The target was a DUF4878 domain-containing protein from Bacteroidales. Its site spanned a group of β-strands and the neighbouring helices and loops, and the binder was an antibody Fv.

Target sequence: MTRPTILTWLLSVCMSISVTTSCGTDTQANKEQSKPLPPLITKEQIKEIYSLYIQKDYAAYADEMLSCDDKPESYKRQIAILLEQHATEHAEEEGNVTGFEVNTIKPQANGQAAEVYLNITYANGNTEEIQLLFIHDGLRWRLR

Starting Fv: VH: QVQLQESGAEVMKPGASVKISCKATGYTSTYLVIEWMKQRPGGGLEYIGEIEIKFGLAYYNEKFKGKATFTADTSSNTAYMQLSSLTSEDSAVYYCARGDFGFDYWGQGTTLTVSS VL: DIELTQSPATLSVTPGDSVSLSCRASQSILALLHWYQQKSHEPPRLLIKYATELHSGIPSRFSGSGSGTDFTLSINSVETEDFGMYFCGQTLDKPLTFGGGTKLEIK

In silico complex, binder last:
Amino acid sequence: MTRPTILTWLLSVCMSISVTTSCGTDTQANKEQSKPLPPLITKEQIKEIYSLYIQKDYAAYADEMLSCDDKPESYKRQIAILLEQHATEHAEEEGNVTGFEVNTIKPQANGQAAEVYLNITYANGNTEEIQLLFIHDGLRWRLR
Amino acid sequence: QVQLQESGAEVMKPGASVKISCKATGYTSTYLVIEWMKQRPGGGLEYIGEIEIKFGLAYYNEKFKGKATFTADTSSNTAYMQLSSLTSEDSAVYYCARGDFGFDYWGQGTTLTVSS
Amino acid sequence: DIELTQSPATLSVTPGDSVSLSCRASQSILALLHWYQQKSHEPPRLLIKYATELHSGIPSRFSGSGSGTDFTLSINSVETEDFGMYFCGQTLDKPLTFGGGTKLEIK
Repeated sequence: MTRPTILTWLLSVCMSISVTTSCGTDTQANKEQSKPLPPLITKEQIKEIYSLYIQKDYAAYADEMLSCDDKPESYKRQIAILLEQHATEHAEEEGNVTGFEVNTIKPQANGQAAEVYLNITYANGNTEEIQLLFIHDGLRWRLR
Repeated sequence: QVQLQESGAEVMKPGASVKISCKATGYTSTYLVIEWMKQRPGGGLEYIGEIEIKFGLAYYNEKFKGKATFTADTSSNTAYMQLSSLTSEDSAVYYCARGDFGFDYWGQGTTLTVSS
Repeated sequence: DIELTQSPATLSVTPGDSVSLSCRASQSILALLHWYQQKSHEPPRLLIKYATELHSGIPSRFSGSGSGTDFTLSINSVETEDFGMYFCGQTLDKPLTFGGGTKLEIK
């Protein structure tokens, strides 16, 4: 699952996506009719992103990270190497990850961001709770 | 409740080096990023950089490359910042903070005085 | 680097007044703008995170608004304990940056 890297934070650049725009019916200057435009991140979306780390696709995982946008490929390779080193060292202590569950999705910034809590289960039976931050960049949810 | 405890105030001579610590307690996750800030008397906050304690991944503001060096000790959840080749321009209060969630936790500050 | 420009530099008010402090970013920072209060010889204290989210333990007279480039901190009915420095800070991109501050002082 490789996605093209898209432009910088400085420019709100729409990804070139084929197509299906829902034409908004009415956006009036009324209050309250429209909620924050993006739906909150779902458990399925969180699992899709975090599974890249679990599947050891660290390059793809780094592409989901907001902080890697507009960085050279050499920087992204360094991040991927460090992620791999950490995962390998952790697996030597606890064993590989055998499962993870999304516990809590806590909306932030009127639904533009989400604090997410995951429970990770390791082969030795130990568990760990980790905290992730996702933010919507106007096109999709990004790992912060 | 998460707390960040910094090491005590330092008085140093020009040309020396100093190492400031930031210990995190009350934290249940092993994943922690510590940001470091500088504040001169009467001045604003300057971001020096950060370190992720578990991975050892560090980022430095270009302005502070060669001045600051970050290390960490995962077993004690402690981040360290070393400042080298001290000058009077390094006299400031140095804060550590957790910034990924809006700088919601701050250390108490470490005052560094560099004087002859 | 993303510059944050705070205005005014100083705001002189009488307790009971309502005030607004401005923070403008040199480029969009989405909602990753946070507001801090700092009193003499203390670390900054988080007031508002993610532009609009009141931090735990902060009085409801504080509120935040804005997104993108223009942000506002509002204090409804200033109390004597509110005098001090106010900073905005962004966590979108590195280097992380702070505004120069607004001093809120008694008139």

All structures and binding effects were computed, and none was tested in the laboratory. Numbering is sequential along each chain, not by an antibody scheme.

Round 1 introduced light-chain p.Leu30Lys in CDR-L1, where the leucine had rested against target Ile135. The change was predicted to impair binding severely. No reliable pose emerged, possibly because a charged side chain was a poor partner for the nonpolar isoleucine.

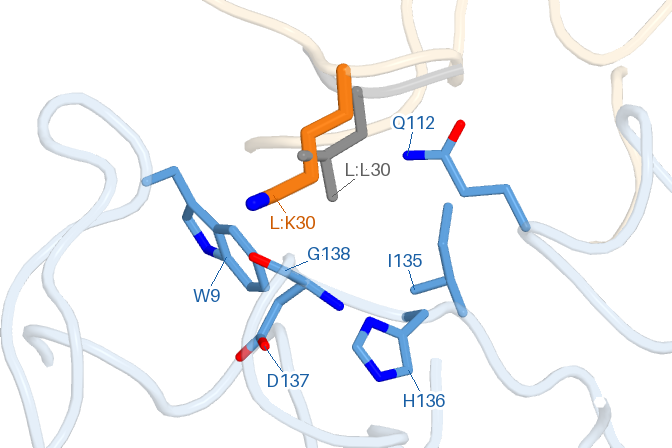
Light-chain p.Leu30Lys on the earlier pose near target Ile135 and Asp137, with the old side chain gray, the new one orange and target residues blue. The close-ups each come from a single predicted structure, whose polar contacts are dashed; the text counts only contacts that most of the models share.

Round 2 paired heavy-chain p.Lys54Asn with light-chain p.Glu53Tyr. The CDR-H2 lysine had grazed target His86 and His90, while the CDR-L2 glutamate had touched target Gln108 and Ala109 and hydrogen-bonded to the backbone of Ala109 and Asn110. Predicted binding was greatly impaired. The Fv could not be placed confidently; losing the backbone bonds was one plausible cause.

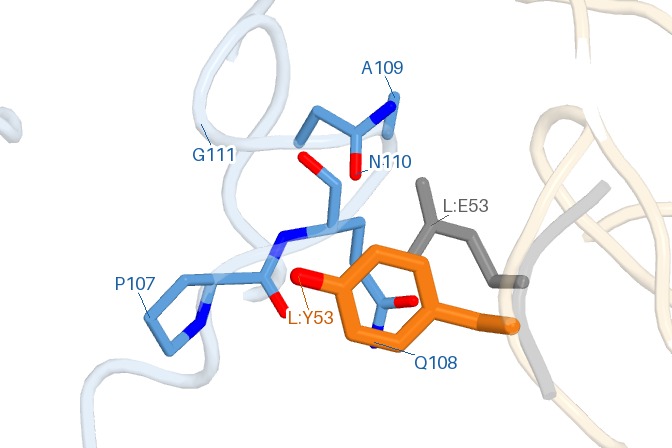
Light-chain p.Glu53Tyr beside target Gln108, Ala109 and Asn110.

In round 3, light-chain p.Leu92Ala/p.Leu96Ile altered CDR-L3. Leu92 had brushed target Leu66 and Arg144, and Leu96 had lacked a steady partner. The pair was predicted to impair binding sharply. The pose became uncertain, which such sparse contacts did not explain.

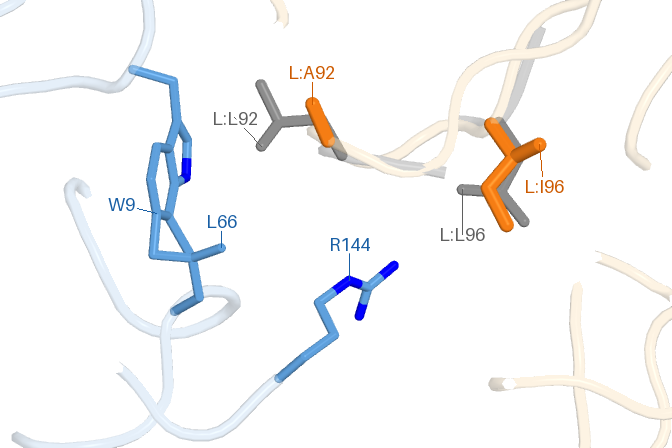
Light-chain p.Leu92Ala/p.Leu96Ile on the earlier pose, near target Leu66 and Arg144.

Round 4 made light-chain p.Glu53Leu alone, replacing the glutamate bonded to the target backbone at Ala109 and Asn110. Modelled binding was heavily impaired, and the starting Fv remained the parent sequence. No dependable pose was found. A leucine side chain cannot hydrogen-bond, which suggested that this target loop needed a polar partner.

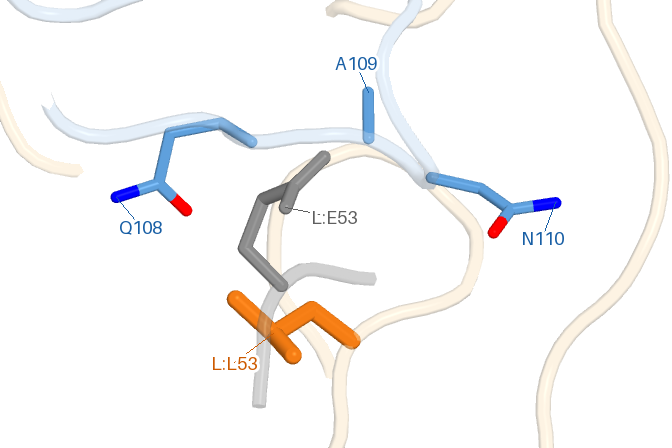
Light-chain p.Glu53Leu with target Gln108, Ala109 and Asn110.

Round 5 tried light-chain p.Ala31Val, at a CDR-L1 alanine that had only just reached target Ala109 and Gln112. This was predicted to improve binding, and the variant became the parent sequence. Valine packed against both residues, its extra methyl groups probably filling spare room. The pose shifted, and light-chain Glu53 stopped packing against target Ala109.

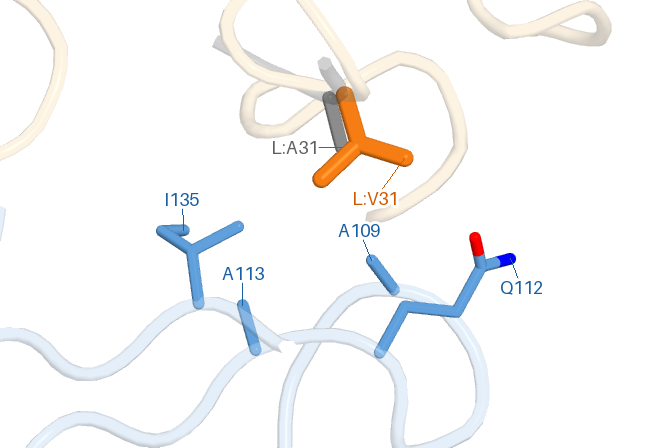
Light-chain p.Ala31Val near target Ala109 and Gln112, with the old binder laid onto the new pose.

Round 6 combined heavy-chain p.Glu52Lys/p.Lys54Trp/p.Phe55Glu with light-chain p.Lys49His. In CDR-H2, Glu52 had made no lasting contact, Lys54 had hydrogen-bonded to target His90, and Phe55 had lain against target His86 and His90. Light-chain Lys49, in the framework, had formed a salt bridge with target Glu115. A large impairment of binding was predicted. The model gave no trustworthy pose; trading an aromatic contact for a charge may have contributed, but no change was isolated.

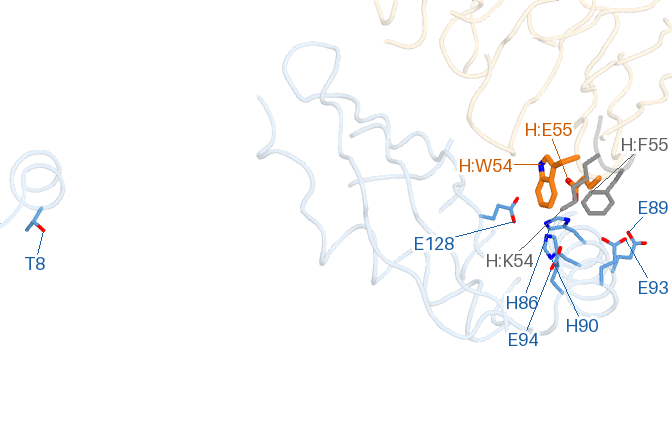
Heavy-chain p.Lys54Trp/p.Phe55Glu near target His86, His90 and Glu93.

Round 7 joined heavy-chain p.Leu57Ile to light-chain p.Ser28Thr/p.Lys49Tyr/p.Glu53Leu. In that order, the old residues had leaned on target Trp9, skimmed Asp26, bridged to Glu115, and engaged Gln108 and the Ala109 backbone. The set was predicted to impair binding greatly. The pose was unresolved, and given round 4, the loss of light-chain Glu53 might have been enough.

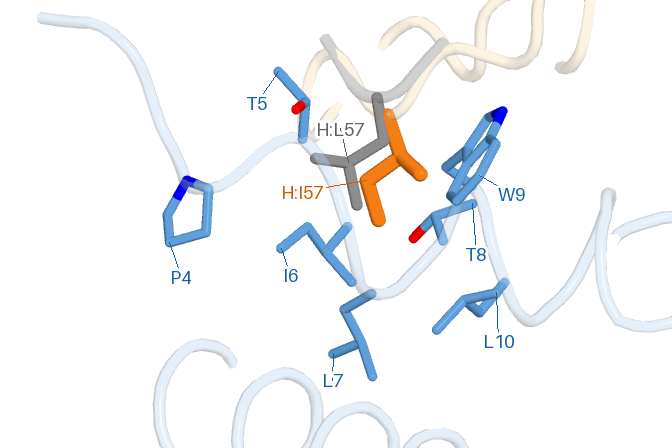
Heavy-chain p.Leu57Ile on the earlier pose, beside target Trp9 and Leu10.

Round 8 brought light-chain p.Leu30Val/p.Lys49Leu. The leucine had contacted target Leu66 and Ile135, and the lysine had paired with target Glu115. Predicted binding was essentially unchanged, so the parent sequence stayed. Valine kept only Ile135, and the salt bridge vanished. New contacts in the shifted pose may have compensated, including a hydrogen bond from heavy-chain Tyr31 to target His90 and a salt bridge from heavy-chain Lys54 to target Glu93.

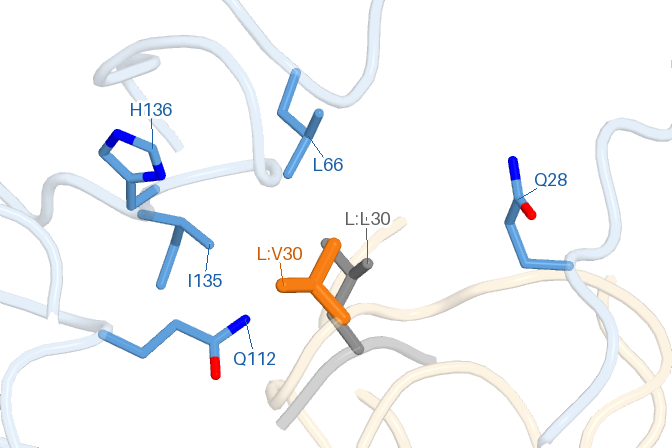
Light-chain p.Leu30Val with target Leu66 and Ile135.

In round 9, heavy-chain p.Ser29Asn accompanied light-chain p.Lys49His. The CDR-H1 serine had hydrogen-bonded to the backbone of target Glu129, and the lysine had bridged to target Glu115. Together the changes were predicted to impair binding. In an altered pose, the asparagine met target Arg3 and Pro4, while the histidine scarcely reached target Gln108, probably a poor exchange for the lost polar bonds.

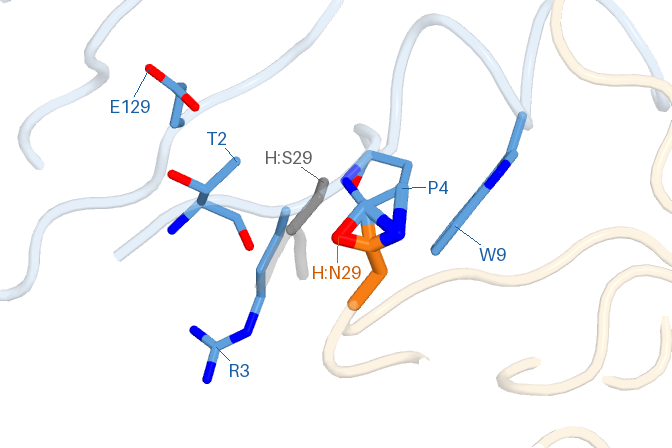
Heavy-chain p.Ser29Asn near target Arg3, Pro4 and Glu129.

Round 10 applied heavy-chain p.Lys54Ile/p.Leu57Ile/p.Arg98Trp and light-chain p.Thr52Asp. The lysine had bonded to target His90 and the leucine had sat against Trp9; the arginine had lightly touched target Gln131, and the threonine Ala109 and Asn110. Computed binding was severely impaired. Heavy-chain Ile57 kept target Trp9 and light-chain Asp52 packed against target Ala109, but the other new residues found no steady partner. The Fv moved, and target Glu115 lost both heavy-chain Phe101 and light-chain Lys49, so accumulated losses were a likely cause.

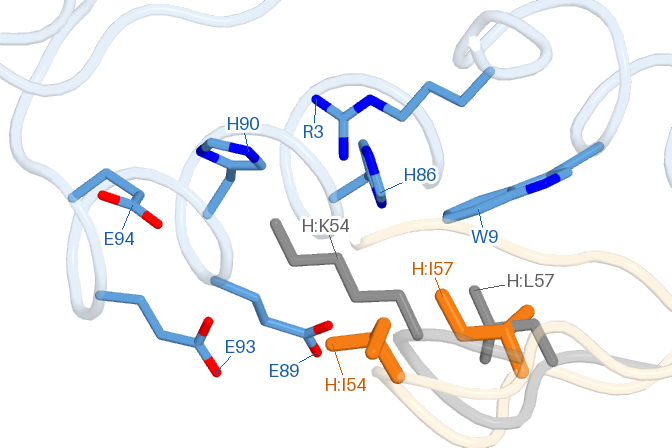
Heavy-chain p.Lys54Ile/p.Leu57Ile with target Trp9, His86 and His90.

Round 11 introduced light-chain p.Leu30Tyr/p.Glu53Asp. The leucine had covered target Leu66 and Ile135, and the glutamate had touched target Gln108 and bonded to the Ala109 backbone. The pair was predicted to improve binding greatly and entered the parent sequence. Tyrosine kept both contacts and added target Asp137, while aspartate retained the backbone bond. As the pose adjusted, heavy-chain Phe101 left target Glu115 and gained Thr8 and Arg144. A broader ring and a shorter acid may both have fitted better, though their shares could not be separated.

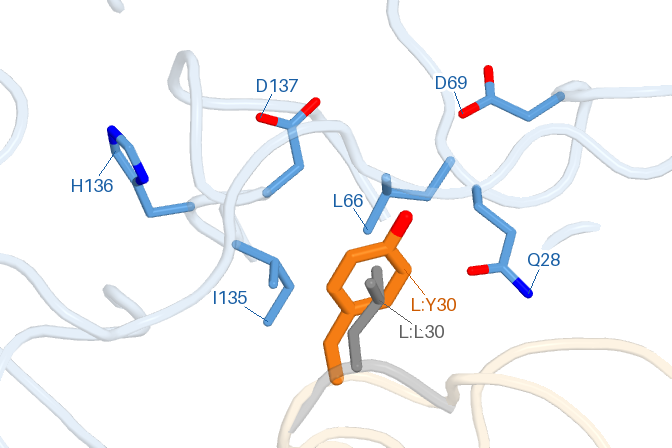
Light-chain p.Leu30Tyr beside target Leu66, Ile135 and Asp137.

Round 12 tested heavy-chain p.Tyr31Ser, removing a CDR-H1 ring that had lain against target Trp9. The change was predicted to leave binding about the same and was not kept. Serine made glancing contact with target Glu128 and Glu129, and a shift parted heavy-chain Phe101 from target Thr8. The ring's contact with Trp9 was apparently dispensable.

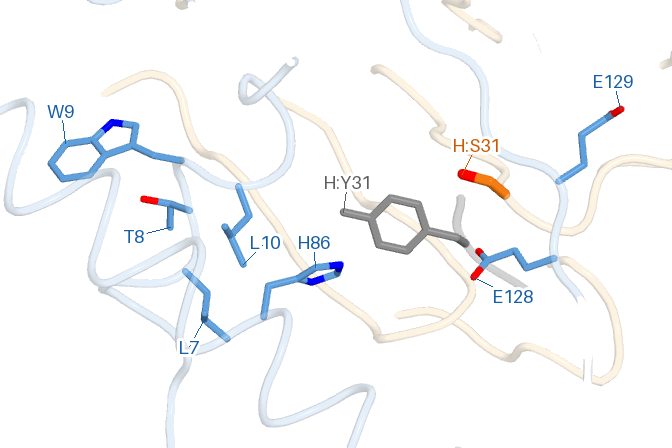
Heavy-chain p.Tyr31Ser near target Trp9, Glu128 and Glu129.

Round 13 combined heavy-chain p.Glu52Leu/p.Leu57Tyr with light-chain p.Lys94Leu/p.Leu96Phe. Heavy-chain Glu52 had packed against target Leu10, and Leu57 had grazed target Leu10 and His86. Light-chain Lys94 had met target Val13, while Leu96 had no stable contact. Predicted binding improved, giving a new parent sequence. Heavy-chain Tyr57 nestled against target Ile6, Leu10 and His86 and hydrogen-bonded to His86 and Glu89; the other new residues made faint contact at most. In the shifted pose, heavy-chain Thr30 bonded to target Glu128, and heavy-chain Tyr31 engaged target His86 and Ile130. The new tyrosine's ring and hydroxyl plausibly suited this partly greasy, partly polar surface, but it was never tried alone.

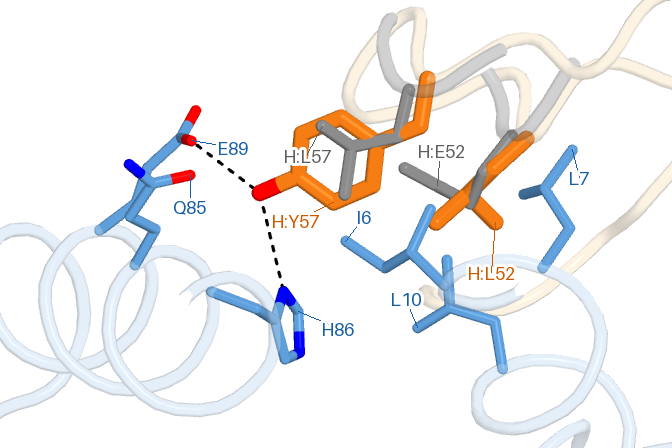
Heavy-chain p.Glu52Leu/p.Leu57Tyr with target Ile6, Leu10, His86 and Glu89.

Round 14 made heavy-chain p.Tyr31Phe/p.Leu52Tyr and light-chain p.Leu32Phe/p.Thr52Ser. Heavy-chain Tyr31 had hydrogen-bonded to target His86 and packed against it and Ile130, while Leu52 had brushed target Leu7 and Leu10. Light-chain Leu32 had rested on target Ile135 and Arg144, and Thr52 had skimmed target Ala109 and Asn110. These changes were predicted to impair binding drastically. No pose was convincing; the missing hydroxyl or crowding by the added rings could have been responsible.

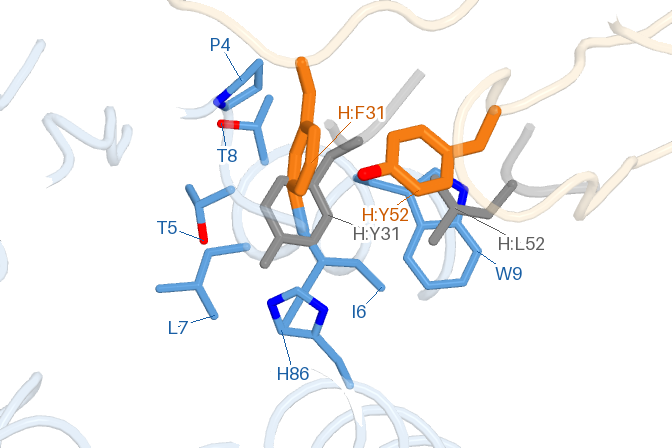
Heavy-chain p.Tyr31Phe/p.Leu52Tyr near target Leu7, Trp9 and His86.

Round 15 coupled heavy-chain p.Ser29Gly/p.Val33Thr/p.Phe55Tyr with light-chain p.Tyr30Phe. The serine had lacked a steady contact, the valine had touched target Leu11, and the phenylalanine had lain along target His86, Glu89 and His90. The tyrosine had covered target Leu66, Ile135 and Asp137. Predicted binding hardly moved, and the parent sequence was retained. After a shift, heavy-chain Gly29 remained unengaged, Thr33 grazed target Trp9, and Tyr55 kept target His86 and Glu89. Light-chain Phe30 preserved the tyrosine's contacts, suggesting that the ring mattered more there than the hydroxyl.

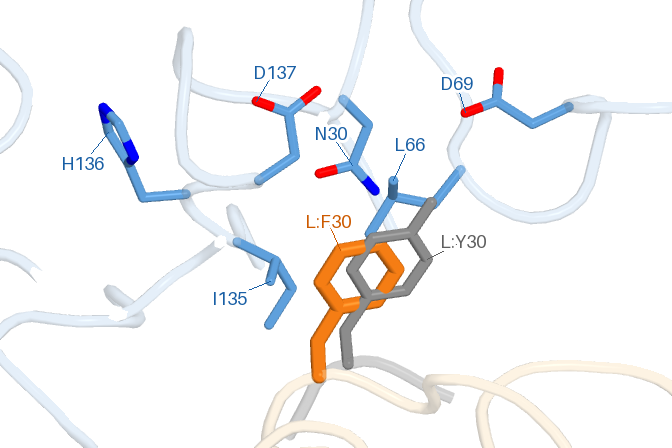
Light-chain p.Tyr30Phe beside target Leu66, Ile135 and Asp137.

The best design came from round 13 and carried heavy-chain p.Glu52Leu/p.Leu57Tyr and light-chain p.Leu30Tyr/p.Ala31Val/p.Glu53Asp/p.Lys94Leu/p.Leu96Phe. It was predicted to bind far better than the starting Fv, through a confidently modelled interface.

Final Fv: VH: QVQLQESGAEVMKPGASVKISCKATGYTSTYLVIEWMKQRPGGGLEYIGEILIKFGYAYYNEKFKGKATFTADTSSNTAYMQLSSLTSEDSAVYYCARGDFGFDYWGQGTTLTVSS VL: DIELTQSPATLSVTPGDSVSLSCRASQSIYVLLHWYQQKSHEPPRLLIKYATDLHSGIPSRFSGSGSGTDFTLSINSVETEDFGMYFCGQTLDLPFTFGGGTKLEIK

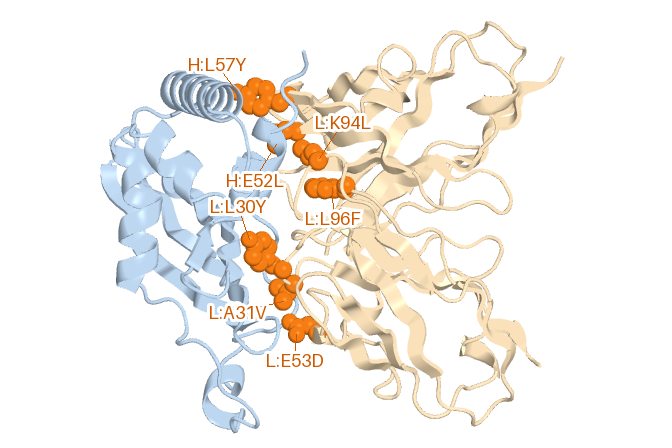
The whole final complex, with the target pale blue, the binder pale orange and side chains differing from the start as orange spheres.

On the light-chain side, the predictions favored an aromatic ring at position 30 against target Leu66 and Ile135, valine at 31 against target Ala109 and Gln112, and an acidic hydrogen-bond acceptor at 53 for the target Ala109 backbone. Light-chain Leu32 and Tyr50 and heavy-chain Phe101 covered the strands around target Leu133 and Ile135, although the latter two binder residues were never varied. Light-chain Lys49 paired with target Glu115, a bridge that one variant lost at no net predicted cost.

On the heavy-chain side, the favored design surrounded target His86 with the aromatic Tyr31, Phe55 and Tyr57, both tyrosines adding hydrogen bonds, and set Lys54 against target Glu93. The clearest things to avoid were lysine at light-chain 30 and leucine at light-chain 53, each predicted to be very damaging alone. Combinations that replaced heavy-chain Lys54, shortened light-chain Leu92 or enlarged light-chain Leu32 were also disfavored, though no single change in them could be blamed.